Side-chain changes in a minibinder against an RHS repeat protein

The target was an RHS repeat protein from Enterobacteriaceae.

Target sequence: MSYGTQGGVRRETLPRDAAGRLMEMEGEHSKRTFSYNRLDQLTEVILTPTAAGQKHGMQADRVRLGYDRSGWLTAEYAGNGSIRYQRDALGNPTDITLPDGQHLTHLYYGSGHLLQTALDGLTVSEYGCDSLVDC

Starting binder, 82 residues: DALLMKMAHGRLVAGNLKRKRSGMSKEDLSLAARFSQIAVQDGFTREQTLRVAERYARKIGLSDERIQEIKDFLNEFFELMQ

Predicted structure:
Amino acid sequence: MSYGTQGGVRRETLPRDAAGRLMEMEGEHSKRTFSYNRLDQLTEVILTPTAAGQKHGMQADRVRLGYDRSGWLTAEYAGNGSIRYQRDALGNPTDITLPDGQHLTHLYYGSGHLLQTALDGLTVSEYGCDSLVDC
Amino acid sequence: DALLMKMAHGRLVAGNLKRKRSGMSKEDLSLAARFSQIAVQDGFTREQTLRVAERYARKIGLSDERIQEIKDFLNEFFELMQ
Repeated sequence: MSYGTQGGVRRETLPRDAAGRLMEMEGEHSKRTFSYNRLDQLTEVILTPTAAGQKHGMQADRVRLGYDRSGWLTAEYAGNGSIRYQRDALGNPTDITLPDGQHLTHLYYGSGHLLQTALDGLTVSEYGCDSLVDC
Repeated sequence: DALLMKMAHGRLVAGNLKRKRSGMSKEDLSLAARFSQIAVQDGFTREQTLRVAERYARKIGLSDERIQEIKDFLNEFFELMQ
């Protein structure tokens, strides 16, 4: 039975499993379906294109996610290779190895304040300015 | 976690675009995909992403034509993330 009330905006309910964890999100171009392990960590995302996504040439794909014993993400696995994460003692990601072997590096100040992101040693962004672009 | 879901979504969209845009060089595809990942990870808008990517590409000496191909990739990335 539908409510006929015109007095408010109603948010669409997102599908959840019996534990209340989000099962999927639907967008204009794709639907993403989510899977979890017993620790409520996200282990797999499956992308299924919509009709609009297929018109853009999108194809179905998936990524699997791996974690260490402390619960931090260590790896992402997809058909075109893996991303691996290295972290400092505080858990901040300091080096991200991309599937083509390139490195995204982060420089931190203090206990985790991000100062810099670099691509293969060349600075692409610096934080601590009012802008998210090069100061 | 909402950021992790968005990063996985972005990874899958960028992978699709790398396959679709195989006419671009491997180096330019990797660079464009790298900026799409930075955009999601660091919360950049479309406009911020295009500016940062263009500045970086100019710093490393890419031609205007290659810069435009990278920007076209990123514009479509943000479209497909919808």

All structures and binding effects described here were computed predictions, not laboratory measurements.

For binding to the target, F35Y + R55Q was predicted to be inconsequential. In the binder's second helix, Tyr35 rested on target Val124 just as Phe35 had, its hydroxyl finding no partner. Neither arginine nor glutamine at position 55, in the third helix, held a steady contact. The starting design was kept.

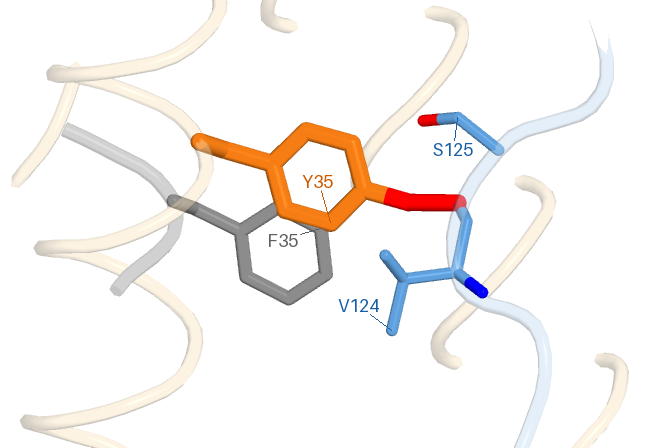
F35Y beside target Val124 and Ser125, with the old side chain gray, the new one orange and the target's residues blue. Only one of the repeated predictions is pictured each time, with dashes for its possible hydrogen bonds; some don't hold up in repeat predictions, and the text doesn't count them.

The predicted effect of L4Y + Q41L on binding was favorable. In the first helix, Leu4 had lain against target Leu42 and Leu65; Tyr4 reached Leu65, Tyr67 and Leu73, a hydrophobic patch. In the second helix, Leu41 gave up the glutamine's hydrogen bond to target His106 and only grazed Ile96 and Leu104. Binder Met7 also settled on target Tyr85, and binder Arg34 paired with target Asp100. The contribution of each change was unresolved, and both were carried forward.

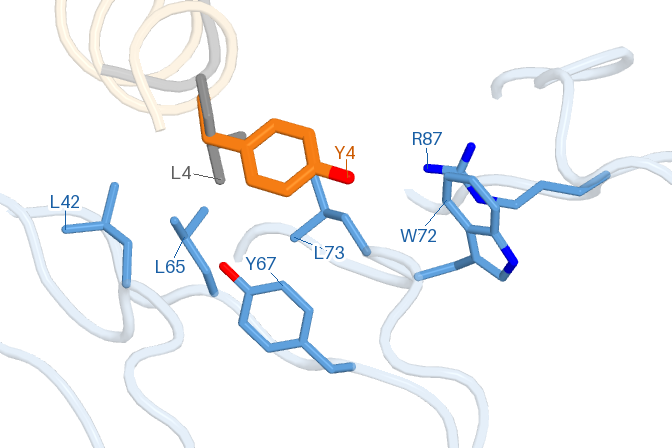
L4Y among target Leu42, Leu65, Tyr67 and Leu73.

As a variant of the best design so far, L41F + R51A was modelled as an equally effective binder. Phe41 lay against target Pro93 and His106, but binder Arg34 lost its salt bridge, possibly offsetting the added packing. Position 51, in the third helix, made no lasting contact either way. The mutant was set aside.

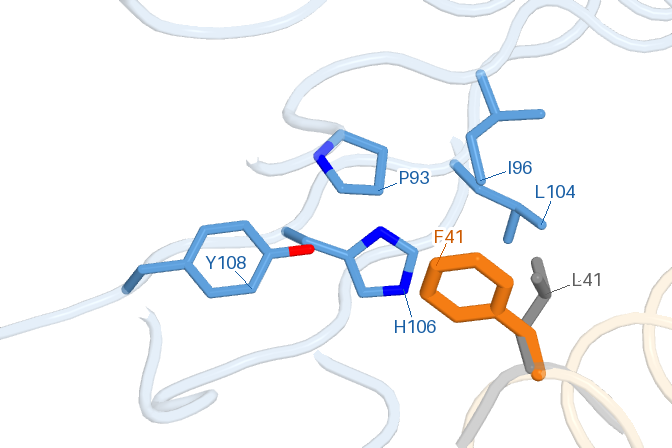
L41F near target Pro93, Ile96, Leu104 and His106.

Carrying Y4R + Y56F, the binder was predicted to bind worse than the best design so far. Arg4 kept target Tyr67 but lost Leu65 and Leu73, plausibly because a charged group suited that nonpolar surface poorly. In the third helix, Phe56 preserved the tyrosine's packing but could not hydrogen-bond to the backbone of target Leu119. Neither change was kept.

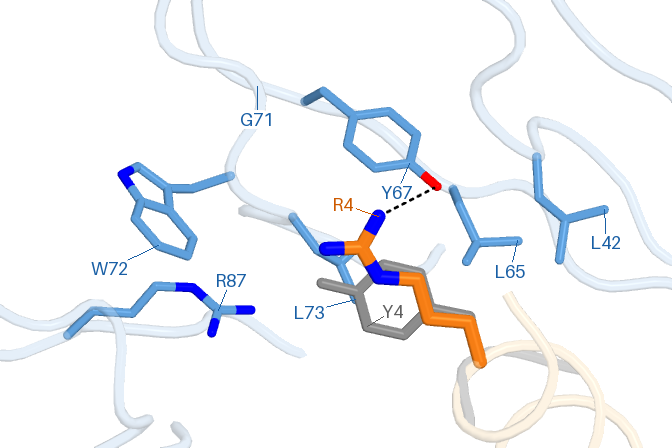
Y4R beside target Leu65, Tyr67 and Leu73.

Following K20L + L41E, the binder was expected to hold the target as tightly as before. In the first helix, Leu20 traded the lysine's packing and backbone hydrogen bond at target His56 for contact with Gly57. Glu41, like the leucine, only skimmed the target, which may explain why a charge was tolerated there. The mutant was not adopted.

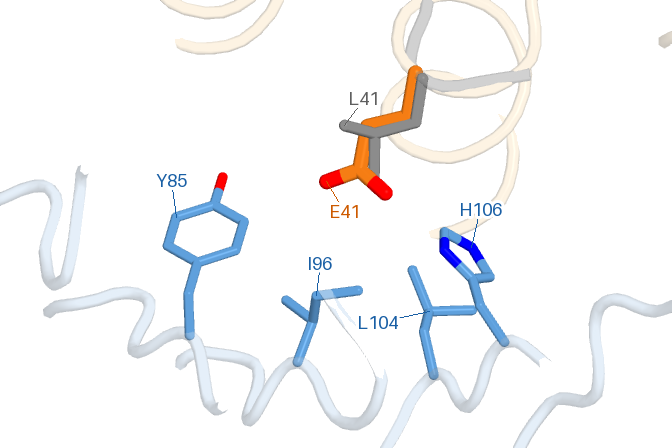
L41E near target Tyr85, Ile96, Leu104 and His106.

For binding, A8V + Q48R was computed to be harmful. In the first helix, Val8 extended the alanine's contact with target Val45 to Val63 and Leu65. Arg48, in the third helix, gained hydrogen bonds to target Ser125 and Cys129 and a salt bridge with Asp130. These gains did not explain the result. Crowding at position 8 was one possibility, and binder Lys20 and Tyr56 also lost contacts. The mutant was discarded.

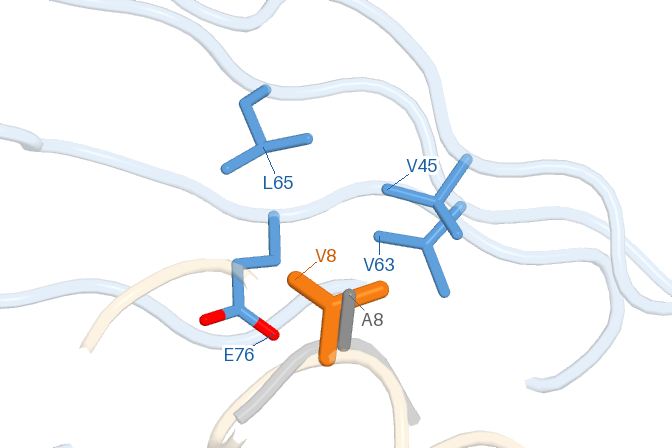
A8V among target Val45, Val63, Leu65 and Glu76.

The modelled effect of R11A + E79K on binding was unfavorable. From the first helix, Arg11 had formed a salt bridge with target Glu76, hydrogen-bonded to Asn80 and the Gly81 backbone, and leaned on Ile83. Alanine supplied none of this. In the fourth helix, Lys79 retained the backbone hydrogen bond to target His29 while its packing moved to His56. Losing the arginine seemed the likelier cause, and both changes were dropped.

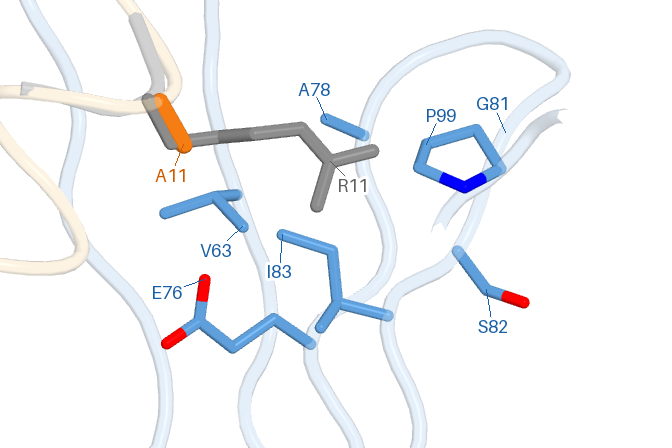
R11A near target Glu76, Gly81 and Ile83.

As a variant of the best design so far, L80V + Q82R was predicted to be just as strong a binder. In the fourth helix, the shorter Val80 kept target His56 and Met58 but lost His29. The terminal Arg82 preserved the backbone bonds to target Glu28 and His29 and added a salt bridge with Glu28. Gain and loss may have balanced, and neither change was retained.

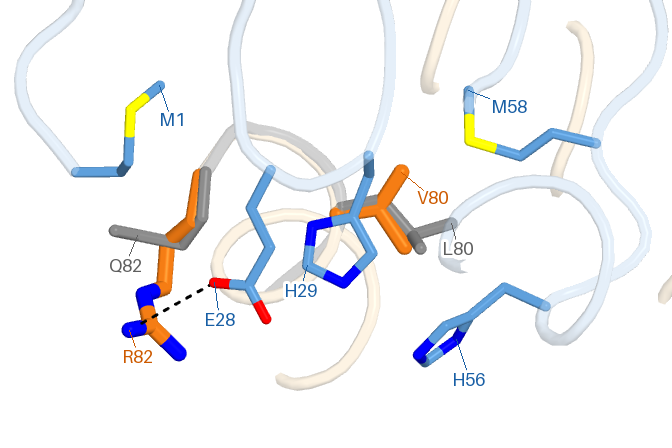
L80V + Q82R beside target Glu28, His29, His56 and Met58.

Carrying A8G + K18R, the binder was expected to bind like the best design so far. Without the alanine's methyl group, Gly8 scarcely met target Val45, suggesting that this contact contributed little. Further along the first helix, Arg18 only brushed target Asn80 and Asp100, where the lysine had held no stable contact. The mutant was set aside.

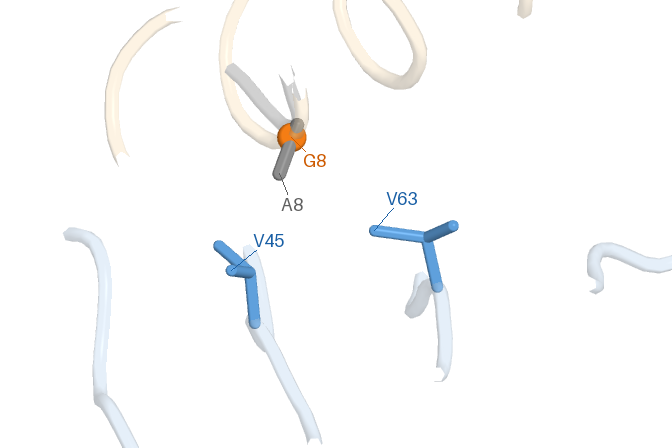
A8G next to target Val45 and Val63.

Following M7E + R55E, predicted binding was about as tight as before. Glu7 surrendered the methionine's packing on target Tyr85 and sat near the like charge of target Glu76. Glu55 lost the arginine's faint contact with target Asp130 and Leu132. The contacts did not explain why the possible repulsion was tolerated. Neither change was kept.

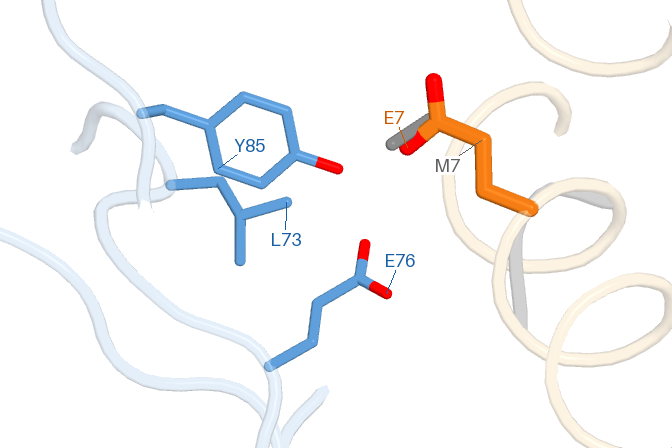
M7E near target Leu73, Glu76 and Tyr85.

For binding to the target, R19S + I38R was predicted to be detrimental. Ser19, in the first helix, lost the arginine's salt bridge with target Asp61. In the second helix, Ile38 had fitted against target Leu104 and Val124, whereas Arg38 hardly reached Val124 and Ser125. Either the lost ion pair or the lost hydrophobic packing could have been responsible, and the mutant was discarded.

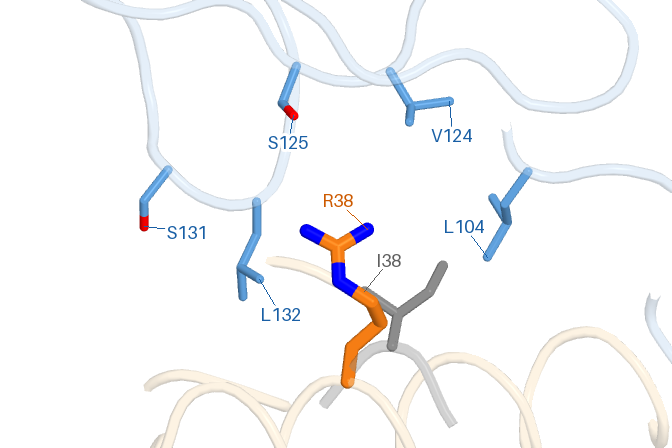
I38R beside target Leu104, Val124 and Ser125.

The computed effect of Q48A + E79T on binding was neutral. Binder position 48 had no steady partner before or after. Thr79 stopped packing against target His29 but still bonded to it through the binder's backbone, an interaction needing no particular side chain. The best design so far stood.

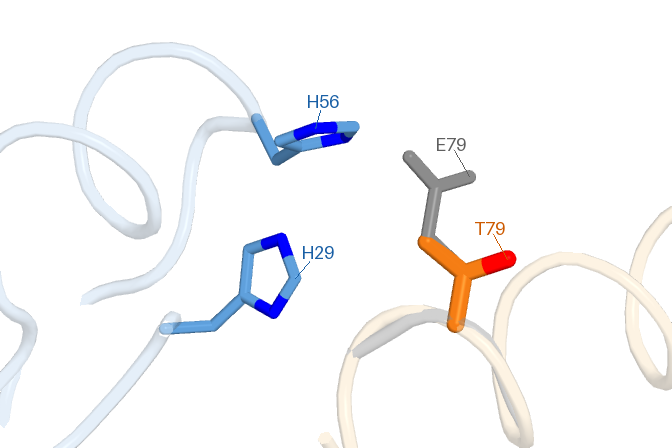
E79T near target His29 and His56.

As a variant of the best design so far, R51H + E76L was modelled as a comparable binder. His51 stayed as disengaged as the arginine, and binder position 76, in the fourth helix, only grazed target His56 with either side chain. Binder Lys20 also let go of that histidine, without evident cost. The changes were not carried forward.

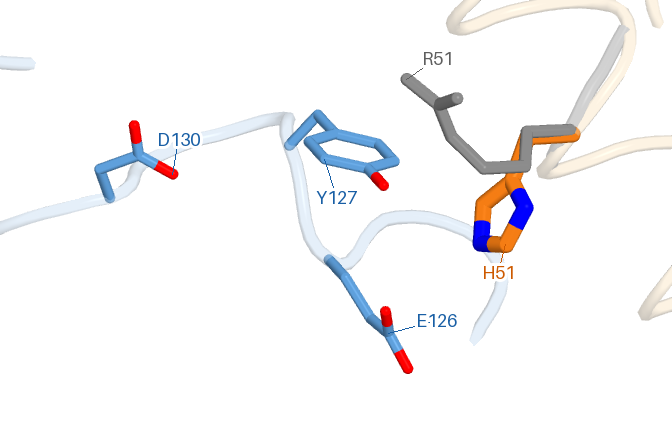
R51H with target Glu126, Tyr127 and Asp130.

Carrying Y4Q + A8K, the binder was predicted to bind less well than the best design so far. Gln4 touched target Leu42 and hydrogen-bonded to Tyr67 but left Leu65 and Leu73. Lys8 stretched across target Val45, Val63 and Leu65 to form a salt bridge with Glu76. The result echoed the earlier mutants with a polar residue at position 4 or a larger one at 8, so either could have been at fault. Both were dropped.

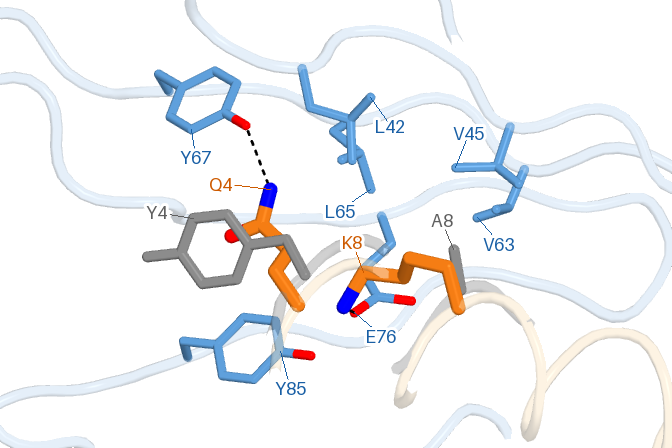
Y4Q + A8K among target Leu42, Val45, Val63, Leu65, Tyr67 and Glu76.

Following Y4V + R34L, the binder was expected to bind as tightly as the best design so far. Val4 touched only target Leu73, suggesting that nonpolar character mattered more there than an aromatic ring. In the second helix, Leu34 kept the arginine's packing on target Leu98, Gln102 and Leu119 while forgoing its polar bonds to Asp100 and Gln102. The mutant was not adopted.

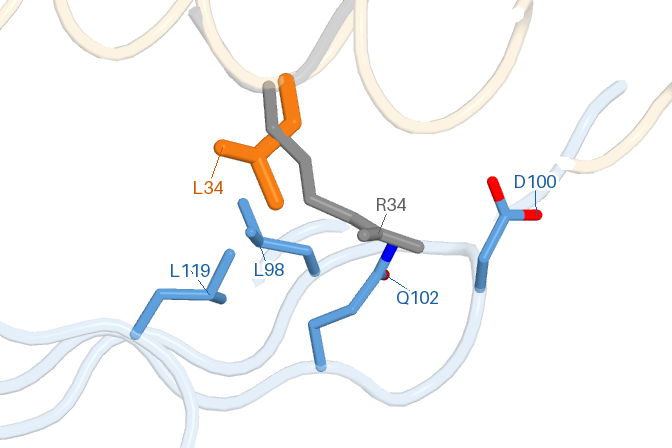
R34L beside target Leu98, Asp100, Gln102 and Leu119.

For binding, V52L + Y56F was predicted to make little difference. In the third helix, Leu52 kept target Leu132 and exchanged Val124 for Ser125. Phe56 again lost the hydrogen bond to target Leu119 while still covering Leu119, Leu122 and Val124. The hydroxyl thus appeared dispensable, pointing to Y4R as the likelier liability in the earlier pairing. Neither change was kept.

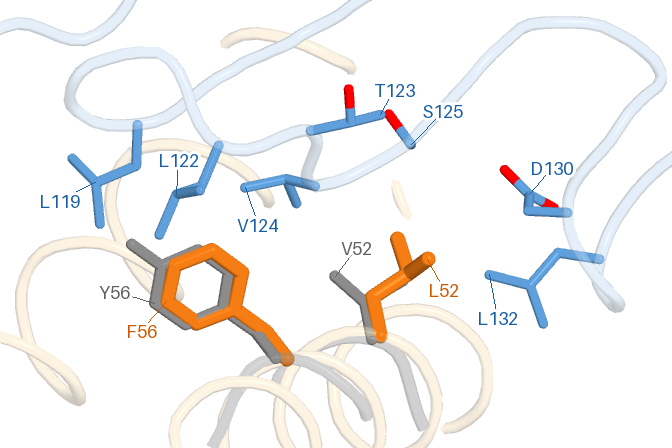
V52L + Y56F near target Leu119, Leu122, Val124, Ser125 and Leu132.

The predicted effect of Q37Y + V52Y on binding was favorable. In the second helix, Gln37 had only skimmed the target, whereas Tyr37 lay against Ile83 and Pro99. Tyr52 kept target Val124 and exchanged Leu132 for Ser125, and binder Phe44 also came to rest on Val124. Broader cover of nonpolar surface probably helped, although neither tyrosine was tested alone. Both were carried forward.

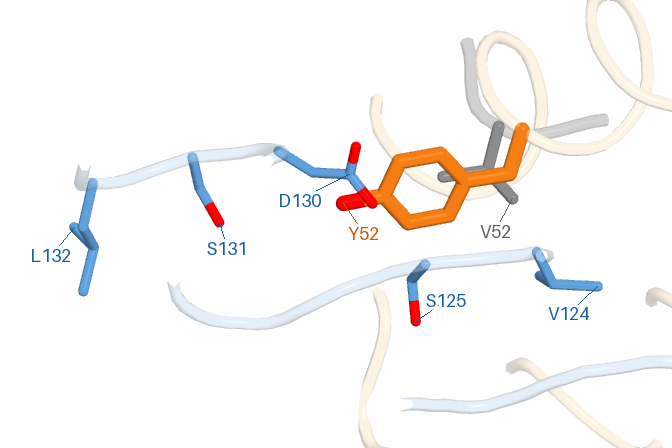
V52Y beside target Val124, Ser125 and Leu132.

The best design overall carried L4Y + Q37Y + Q41L + V52Y. It was predicted to bind far better than the starting design, with a confidently modelled interface.

Final sequence: DALYMKMAHGRLVAGNLKRKRSGMSKEDLSLAARFSYIAVLDGFTREQTLRYAERYARKIGLSDERIQEIKDFLNEFFELMQ

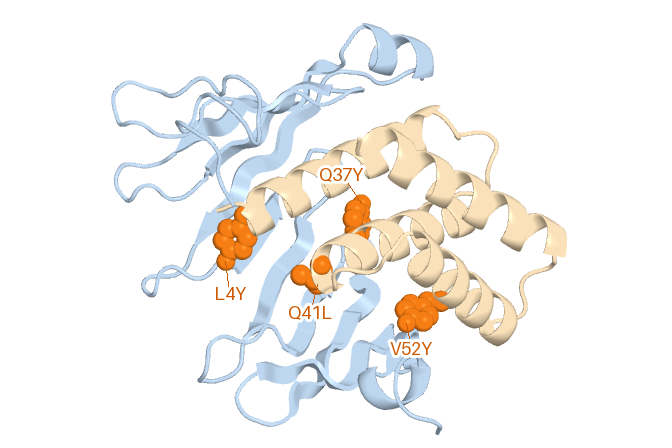
The final complex, with the target pale blue, the binder pale orange and the side chains that differ from the start as orange spheres.

The predictions favored broad hydrophobic cover supported by well-placed arginines, although paired changes left each residue's share uncertain. On the binder's first helix, they favored a nonpolar residue at position 4 facing target Leu65, Tyr67 and Leu73, a small one at 8, Arg11 by target Gly81 and Ile83, and Arg19 opposite target Asp61. Binder Met5, His9, Leu12 and Asn16 also held the interface but were never varied. On the second and third helices, the preferred arrangement had Tyr37 on target Ile83 and Pro99, Ile38 on target Leu104, Tyr52 by target Val124, and an aromatic ring at 56 over target Leu119 and Leu122. The binder's tail held target Glu28 and His29 largely through its backbone, and binder positions 41, 51 and 55 tolerated varied side chains.

The predictions disfavored mutants that put a polar or charged residue at binder position 4, enlarged position 8, removed Arg11, or replaced Arg19 and Ile38 together. New salt bridges alone were no guide, since none of the mutants whose substituted side chains formed one was predicted to bind better.